# Substitutions in a minibinder against the ascorbate-specific phosphotransferase enzyme IIA component

The surface that the binder covered on its target, the ascorbate-specific phosphotransferase enzyme IIA component, was built from helices and loops. It mixed hydrophobic side chains with histidines, serines and charges of both signs.

Target sequence: MLKTWLSDATIMLRQSVETWPQALDICAQPLLKAGVIEPAYVKAIVEQHQRLGPYYVLAPGLAMPHARPEEGAKGLGLSLLKLGQGVSFGSEEFDPVDIVIMLAAPDKHSHIETISALAELFSSDEDMNKLHQATNLEEIKTIIARF

Starting binder sequence: SEKERRQEEFIIMVATQLKIANFNWYKVDISEFYEKLLKSKTYEEAIEVLEEAIKKVAPIDKDFAKLIRNLLNLVKRKLEEFRRAQ

The predicted pose of the binder on its target:
């Protein structure tokens, strides 16, 4: 269930950000504070994006950044940043991005259930449309609770 | 059409999740299946590719095969929903 990893502490809303690295920094804060990731984890995502392009932009308006456990994932966690105004991640097909869900997993097993639950959410056109239109925490929590 | 575009976008999302998971955790050679998924135009085609991928991956890494199977089951449910919406 997504609410296992997404709660008041790990869901953030902002009206806008200036750049995609700023979006990643904001999205990472709950995971950094909880010790789920180290600062190097965010740096690894930024470096990979600069080298490979926006490889983790999965669908219109949706990014799921994550890196390898050895790059700084100490535990399993999710965080979600919803933007009122999307920001460019450099995706030719899917920009602008208004939903950023950062995933951290410490090994090759613990993330399977989490990725599966996220994919369930992403498969629902209705719930994803509501998420893109969401303007407050309670709307986001209501959507998350269905998964 | 919009329905066809959504099919292709969902298949791309599945392919991308597999590529990133492989890059980050499994490091199995799945390039053949990734390329076939990107060429898939329908849920039916994607299902065939994912079933083939499971057969190849399962003897190599059971965790990765489990992830692929979970995504396969999701695509199958999406196909059922797509058919009912017709």
């Amino acid at each position: 269930m997504l609410k296992t990893w997404l709660s008041d502490a790990t869901i953030m809303l902002r009206q806008s950000v200036e750049t995609w690295p700023q979006a990643l920094d904001i999205c990472a804060q709950p995971l950094l504070k909880a010790g789920v990731i180290e600062p190097a984890y965010v740096k690894a995502i930024v470096e990979q994006h600069q080298r490979l392009g926006p490889y983790y932009v999965l669908a219109p308006g949706l990014a799921m950044p994550h890196a390898r456990p050895e790059e700084g994932a100490k535990g399993l966690g999710l965080s979600l940043l919803k933007l009122g105004q999307g920001v460019s991640f450099g995706s030719e097909e899917f920009d602008p991005v208004d939903i950023v869900i950062m995933l951290a997993a410490p090994d090759k097993h613990s993330h399977i259930e989490t990725i599966s639950a996220l994919a369930e959410l992403f498969s629902s056109d209705e719930d994803m449309n509501k998420l893109h239109q969401a303007t407050n925490l309670e709307e986001i929590k209501t959507i998350i609770a269905r998964f | 059409s919009e329905k066809e575009r959504r099919q292709e976008e969902f298949i791309i999302m599945v392919a991308t999740q597999l590529k990133i998971a492989n890059f980050n955790w499994y490091k199995v050679d799945i390039s053949e299946f990734y390329e076939k998924l990107l060429k898939s135009k329908t849920y039916e085609e994607a299902i065939e590719v994912l079933e083939e991928a499971i057969k190849k991956v399962a003897p190599i890494d059971k965790d990765f095969a489990k992830l692929i199977r979970n995504l396969l089951n999701l695509v199958k449910r999406k196909l059922e929903e797509f058919r009912r919406a017709q």

The 86-residue binder met this surface mainly through two helices. Helix 1 stretched from the target's D125, past L58 and H66, to H111, while helix 4 followed the target from H109 to S123.

All structures and binding outcomes here came from prediction, and none was measured. Each step made a substitution in the best design so far, called the baseline, and was compared with it.

## Step 1: D63N

D63N, in helix 4, was expected to hurt binding. The aspartate had hydrogen-bonded to the target's H109 and touched I112. Asparagine touched both but lost the bond, which may have been the cost in this design.

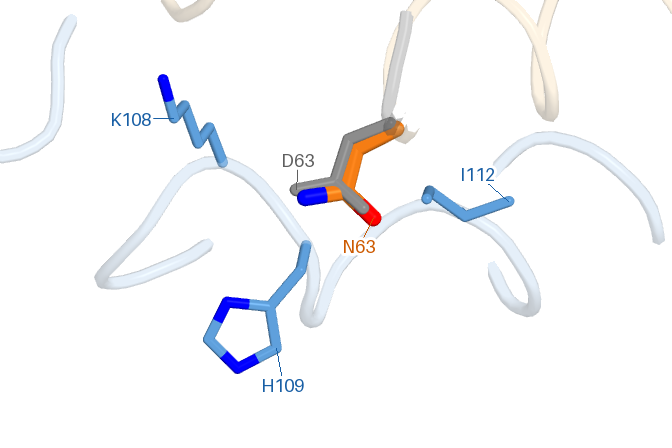
D63N, with the old side chain in gray, the new one in orange, and target residues K108, H109 and I112 in blue. These views use one predicted model apiece and draw its polar contacts as dashes; the text follows the consensus of the predictions, so the two can differ.

## Step 2: N24M

In helix 1, N24M was expected to hurt, though with some doubt. Asparagine had hydrogen-bonded to the target's H66 and lain against H66, A67 and R68. Methionine kept only nonpolar contact with H66 and reached L103, while the binder's I20 left the target's Y55 and Y56.

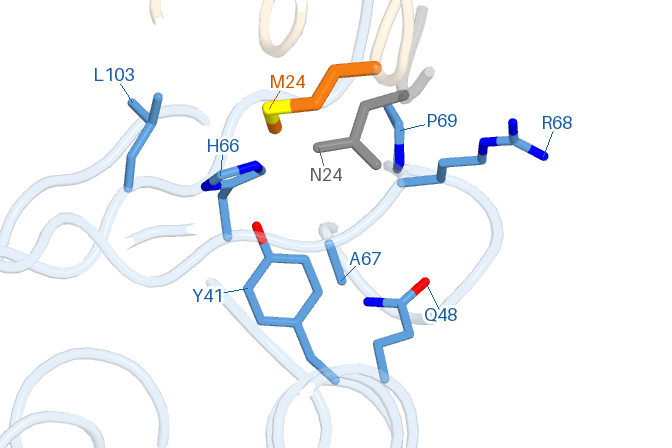
N24M among target residues H66, A67, R68 and L103.

## Step 3: R6L

Near the start of helix 1, R6L was expected to hurt. Arginine had formed a salt bridge with the target's D125, which leucine only grazed. This suggested that a positive charge near that aspartate was useful.

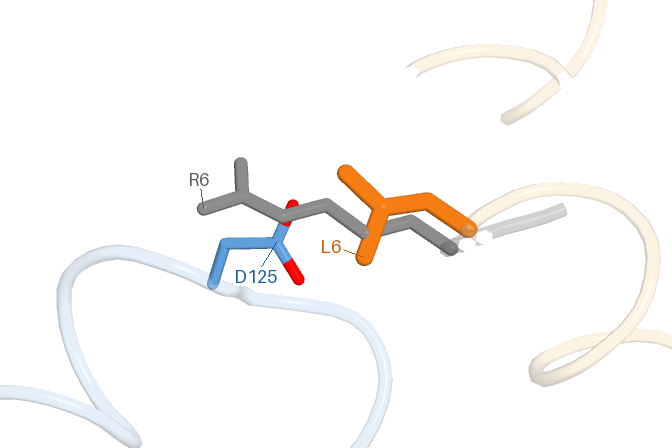
R6L beside target residue D125.

## Step 4: I20K

I20K, in helix 1, was expected to hurt badly. Isoleucine had rested against the rings of the target's Y55, Y56 and H66. The lysine variant could not be placed reliably, so its contacts were unknown, but burying a charge among those rings was a plausible penalty.

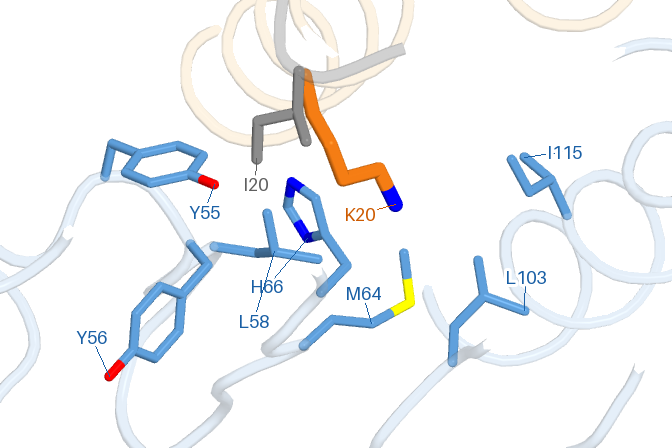
I20K with target residues Y55, Y56, L58, M64 and H66.

## Step 5: W25H

Late in helix 1, W25H was also expected to hurt severely. Tryptophan had filled a pocket lined by the target's H66, P69, L103, A105, K108, H111 and I115. Histidine made only a hydrogen bond to H111, and the binder's N24 lost its bond to the target's H66. The small, polar ring probably covered too little of the pocket.

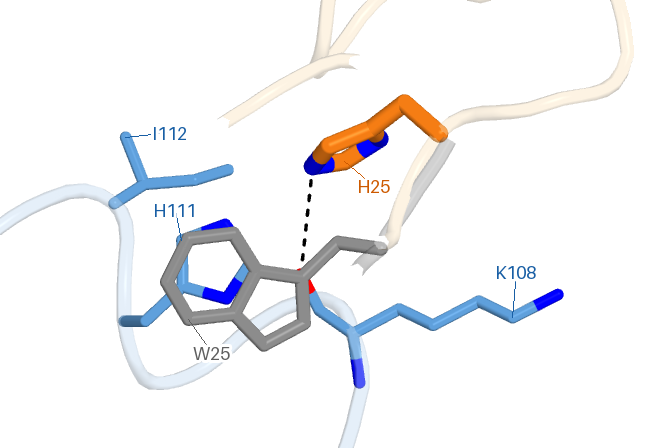
W25H near target residues K108, H111 and I112, with the old binder laid onto the new pose.

## Step 6: F10K

F10K, in helix 1, was expected to help greatly. Phenylalanine had leaned on the target's S123, a small polar partner for a large hydrophobic ring. Lysine kept that contact and added a salt bridge to D125, the likely source of the gain. The binder's M13 also picked up the target's A119 and S123. F10K was carried forward into the baseline.

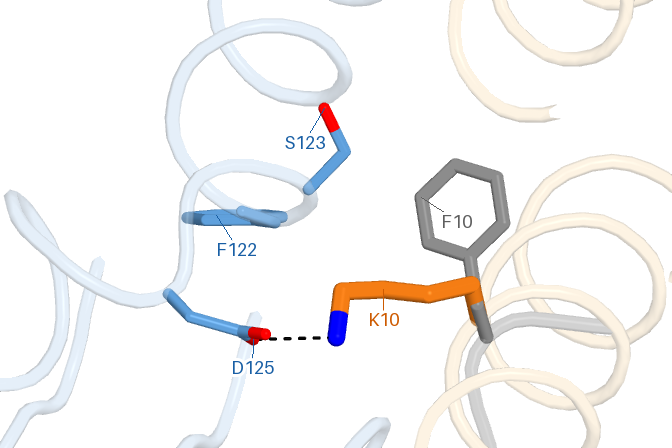
F10K with target residues F122, S123 and D125.

## Step 7: W25F

Made on top of F10K, W25F was expected to help. Phenylalanine touched the target's P69, A105, D107, K108 and H111. It gave up tryptophan's contacts with H66, L103 and I115, along with a hydrogen bond to the D107 backbone.

Elsewhere, the binder's Q17 regained the target's L58, and its D63 regained the bond to H109. A smaller ring that was still hydrophobic may have let the surrounding interface settle better. The baseline became F10K/W25F.

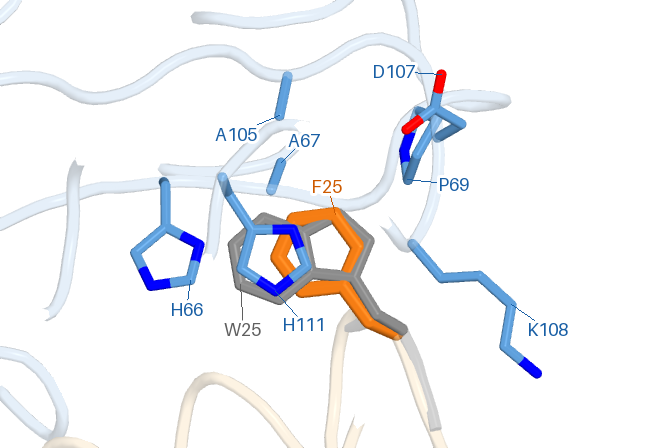
W25F among target residues P69, A105, D107, K108 and H111.

## Step 8: I20W

Enlarging position 20 through I20W was expected to hurt. Tryptophan reached the target's L52 and hydrogen-bonded to the Y55 backbone, but it lost isoleucine's contacts with Y56 and H66. Together with I20K, this suggested a site suited to a compact, uncharged side chain.

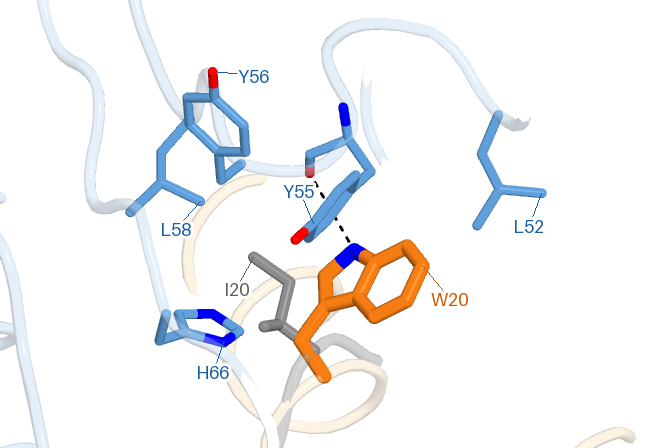
I20W with target residues L52, Y55, Y56 and H66.

## Step 9: N24M

Repeated on F10K/W25F, N24M was expected to make little difference. Asparagine's hydrogen bonds to the side chain and backbone of the target's H66 gave way to nonpolar contact with H66, A67 and L103. The new packing may have roughly repaid the lost bonds, but methionine offered no advantage on either baseline, and N24 stayed.

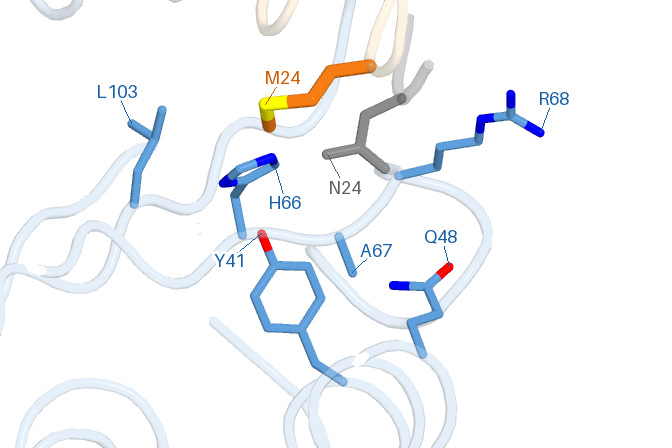
N24M with target residues Q48, H66, A67, R68 and L103.

## Step 10: Q17L

Q17L, in the middle of helix 1, was expected neither to help nor to hurt. Leucine kept glutamine's contacts with the target's L58 and M64 and added A119, which the binder's M13 lost. The exchange appeared to be an even one, and it was not kept.

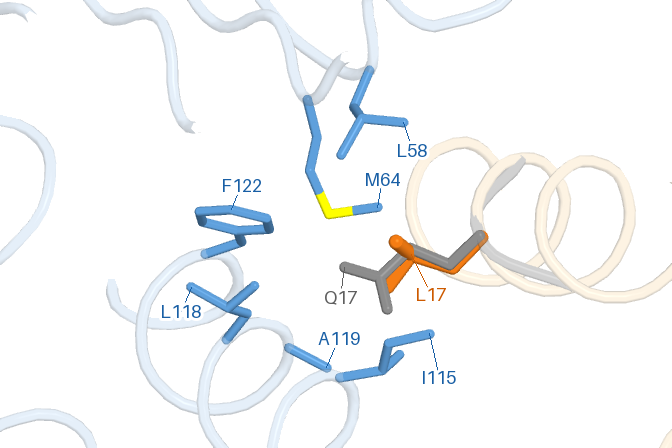
Q17L near target residues L58, M64 and A119.

## Step 11: K10E

The charge reversal K10E was expected to hurt sharply. Lysine's salt bridge to the target's D125 and its contact with S123 disappeared, and glutamate placed a negative charge beside the aspartate. Lysine had now outperformed both a neutral and an acidic residue, supporting charge pairing as the explanation.

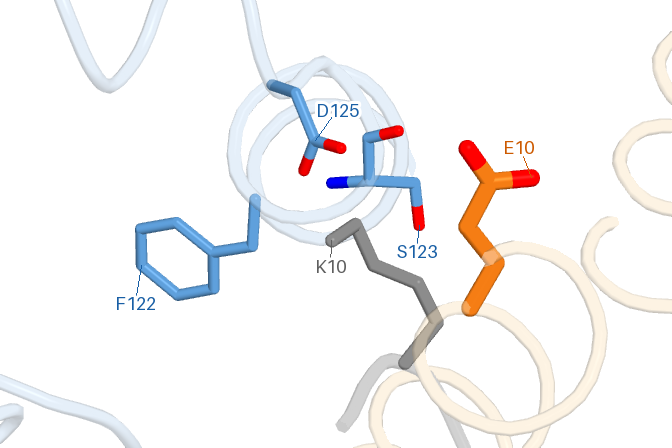
K10E beside target residues F122, S123 and D125.

## Step 12: D63N

On this baseline, D63N was expected to leave binding about the same, and it was not adopted. As in step 1, asparagine touched the target's H109 and I112 without aspartate's hydrogen bond to H109. The same bond was lost both times, so its loss did not explain the differing outcomes.

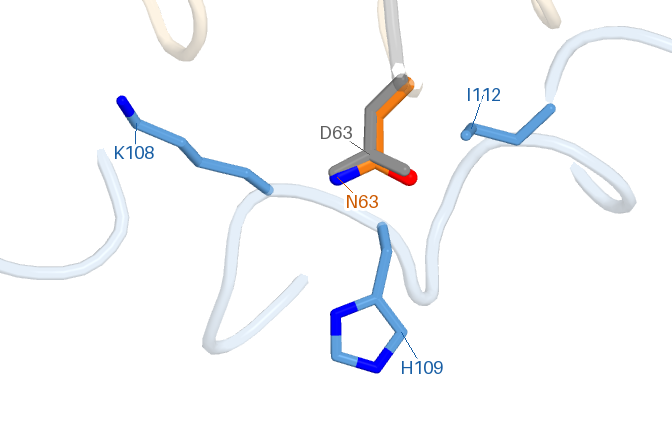
D63N with target residues K108, H109 and I112.

## Step 13: F25L

Removing the ring at position 25 with F25L was expected to hurt. Leucine held on to the target's P69, K108 and H111 and gained H66, but lost A105 and D107. Across the residues tried here, the pocket seemed to prefer a flat, nonpolar ring of moderate size.

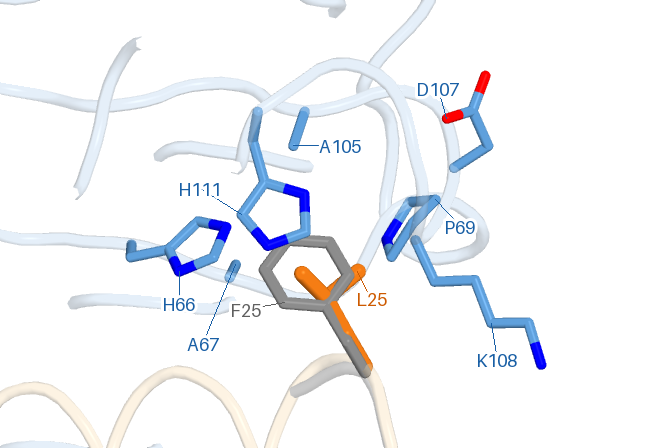
F25L among target residues H66, P69, A105, D107, K108 and H111.

## Step 14: F23D

F23D, in helix 1, was expected to have little effect. Phenylalanine had lain against the target's Q48 and R68, with its backbone hydrogen-bonded to R68. Aspartate only brushed R68 and formed no salt bridge despite its opposite charge. The ring's contacts were apparently dispensable, though the baseline retained F23.

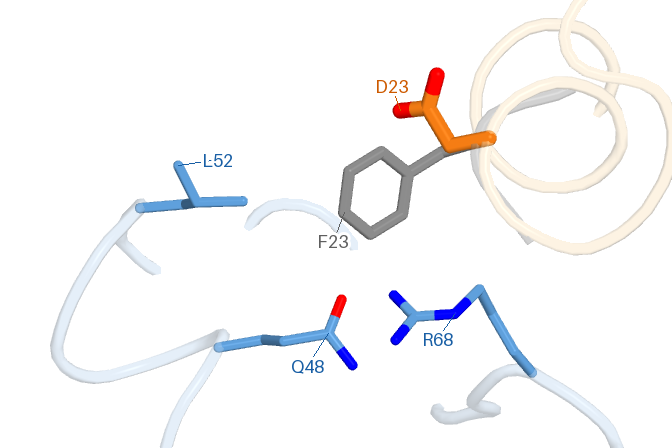
F23D with target residues Q48, L52 and R68.

## Step 15: K78R

In helix 4, the conservative K78R was expected to be neutral. Lysine had touched the target's S123 and hydrogen-bonded to its backbone. Arginine did the same, adding a salt bridge to E120 and further hydrogen bonds to E120 and S123. These brought no clear gain, perhaps because the binder's R77 already paired with that glutamate, and K78 remained.

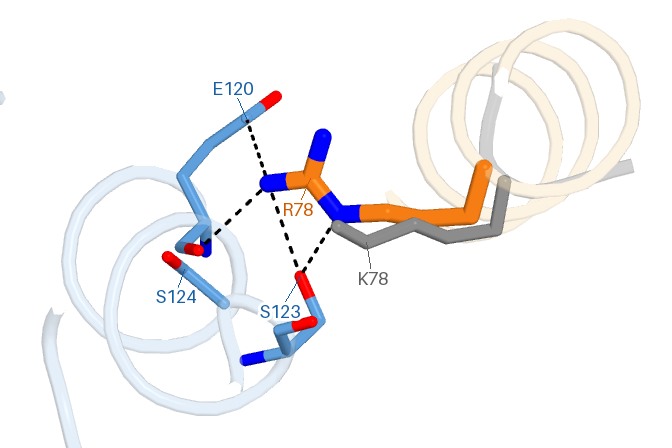
K78R near target residues E120, S123 and S124.

## Step 16: L67Q

L67Q, also in helix 4, was expected to hurt a great deal. Leucine had nestled against the target's I112 and I115, whereas glutamine touched only I115. A polar amide was probably a poor match for this hydrophobic patch, where it would shed water without gaining a hydrogen bond to the target.

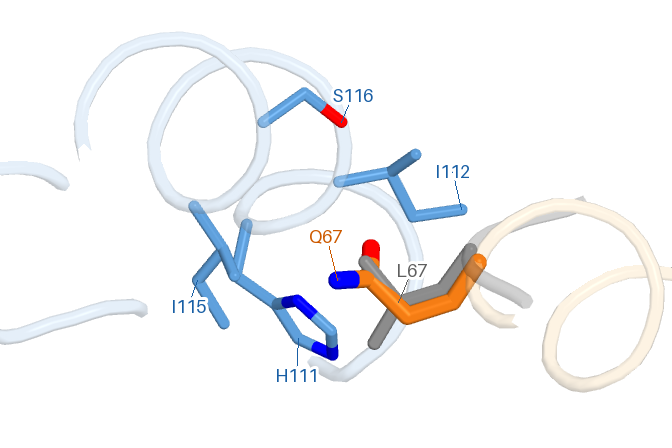
L67Q with target residues H111, I112, I115 and S116.

## The resulting design

The best design overall was F10K/W25F. It was predicted to bind far better than the starting binder, and its interface was modelled with confidence.

Final binder sequence: SEKERRQEEKIIMVATQLKIANFNFYKVDISEFYEKLLKSKTYEEAIEVLEEAIKKVAPIDKDFAKLIRNLLNLVKRKLEEFRRAQ

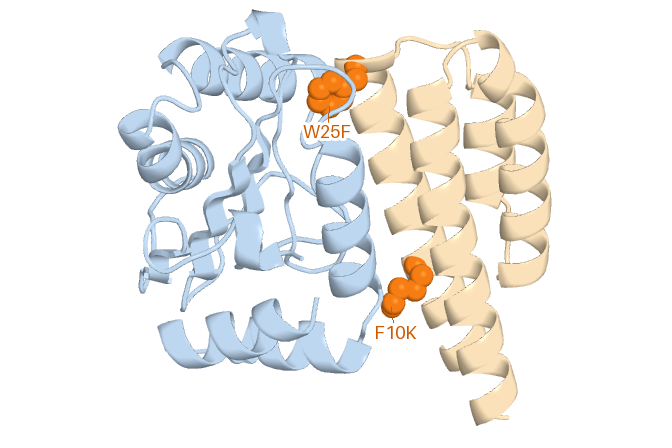
The whole final complex, with the target in pale blue, the binder in pale orange, and the side chains of F10K/W25F as orange spheres.

## What this target wanted from a binder

The predictions favored hydrophobic side chains of the appropriate shape at binder positions 20, 25 and 67. These were a compact isoleucine against the target's Y55, Y56 and H66, a phenyl ring in the pocket by P69, A105 and H111, and a leucine on I112 and I115. They also favored positive charge facing the target's D125, with lysine at binder position 10 and, as tested in the starting design, arginine at position 6.

Binder positions 17, 23 and 78 tolerated the substitutions tried. The hydrogen-bonding N24 and D63 were the safer choices at their positions, although their value depended on the baseline.

The predictions disfavored an acid at position 10, lysine or a bulky ring at 20, histidine or leucine at 25, and a polar amide at 67. Extra contacts alone did not ensure better predicted binding, and matching the charge, polarity and size of each site appeared to matter more.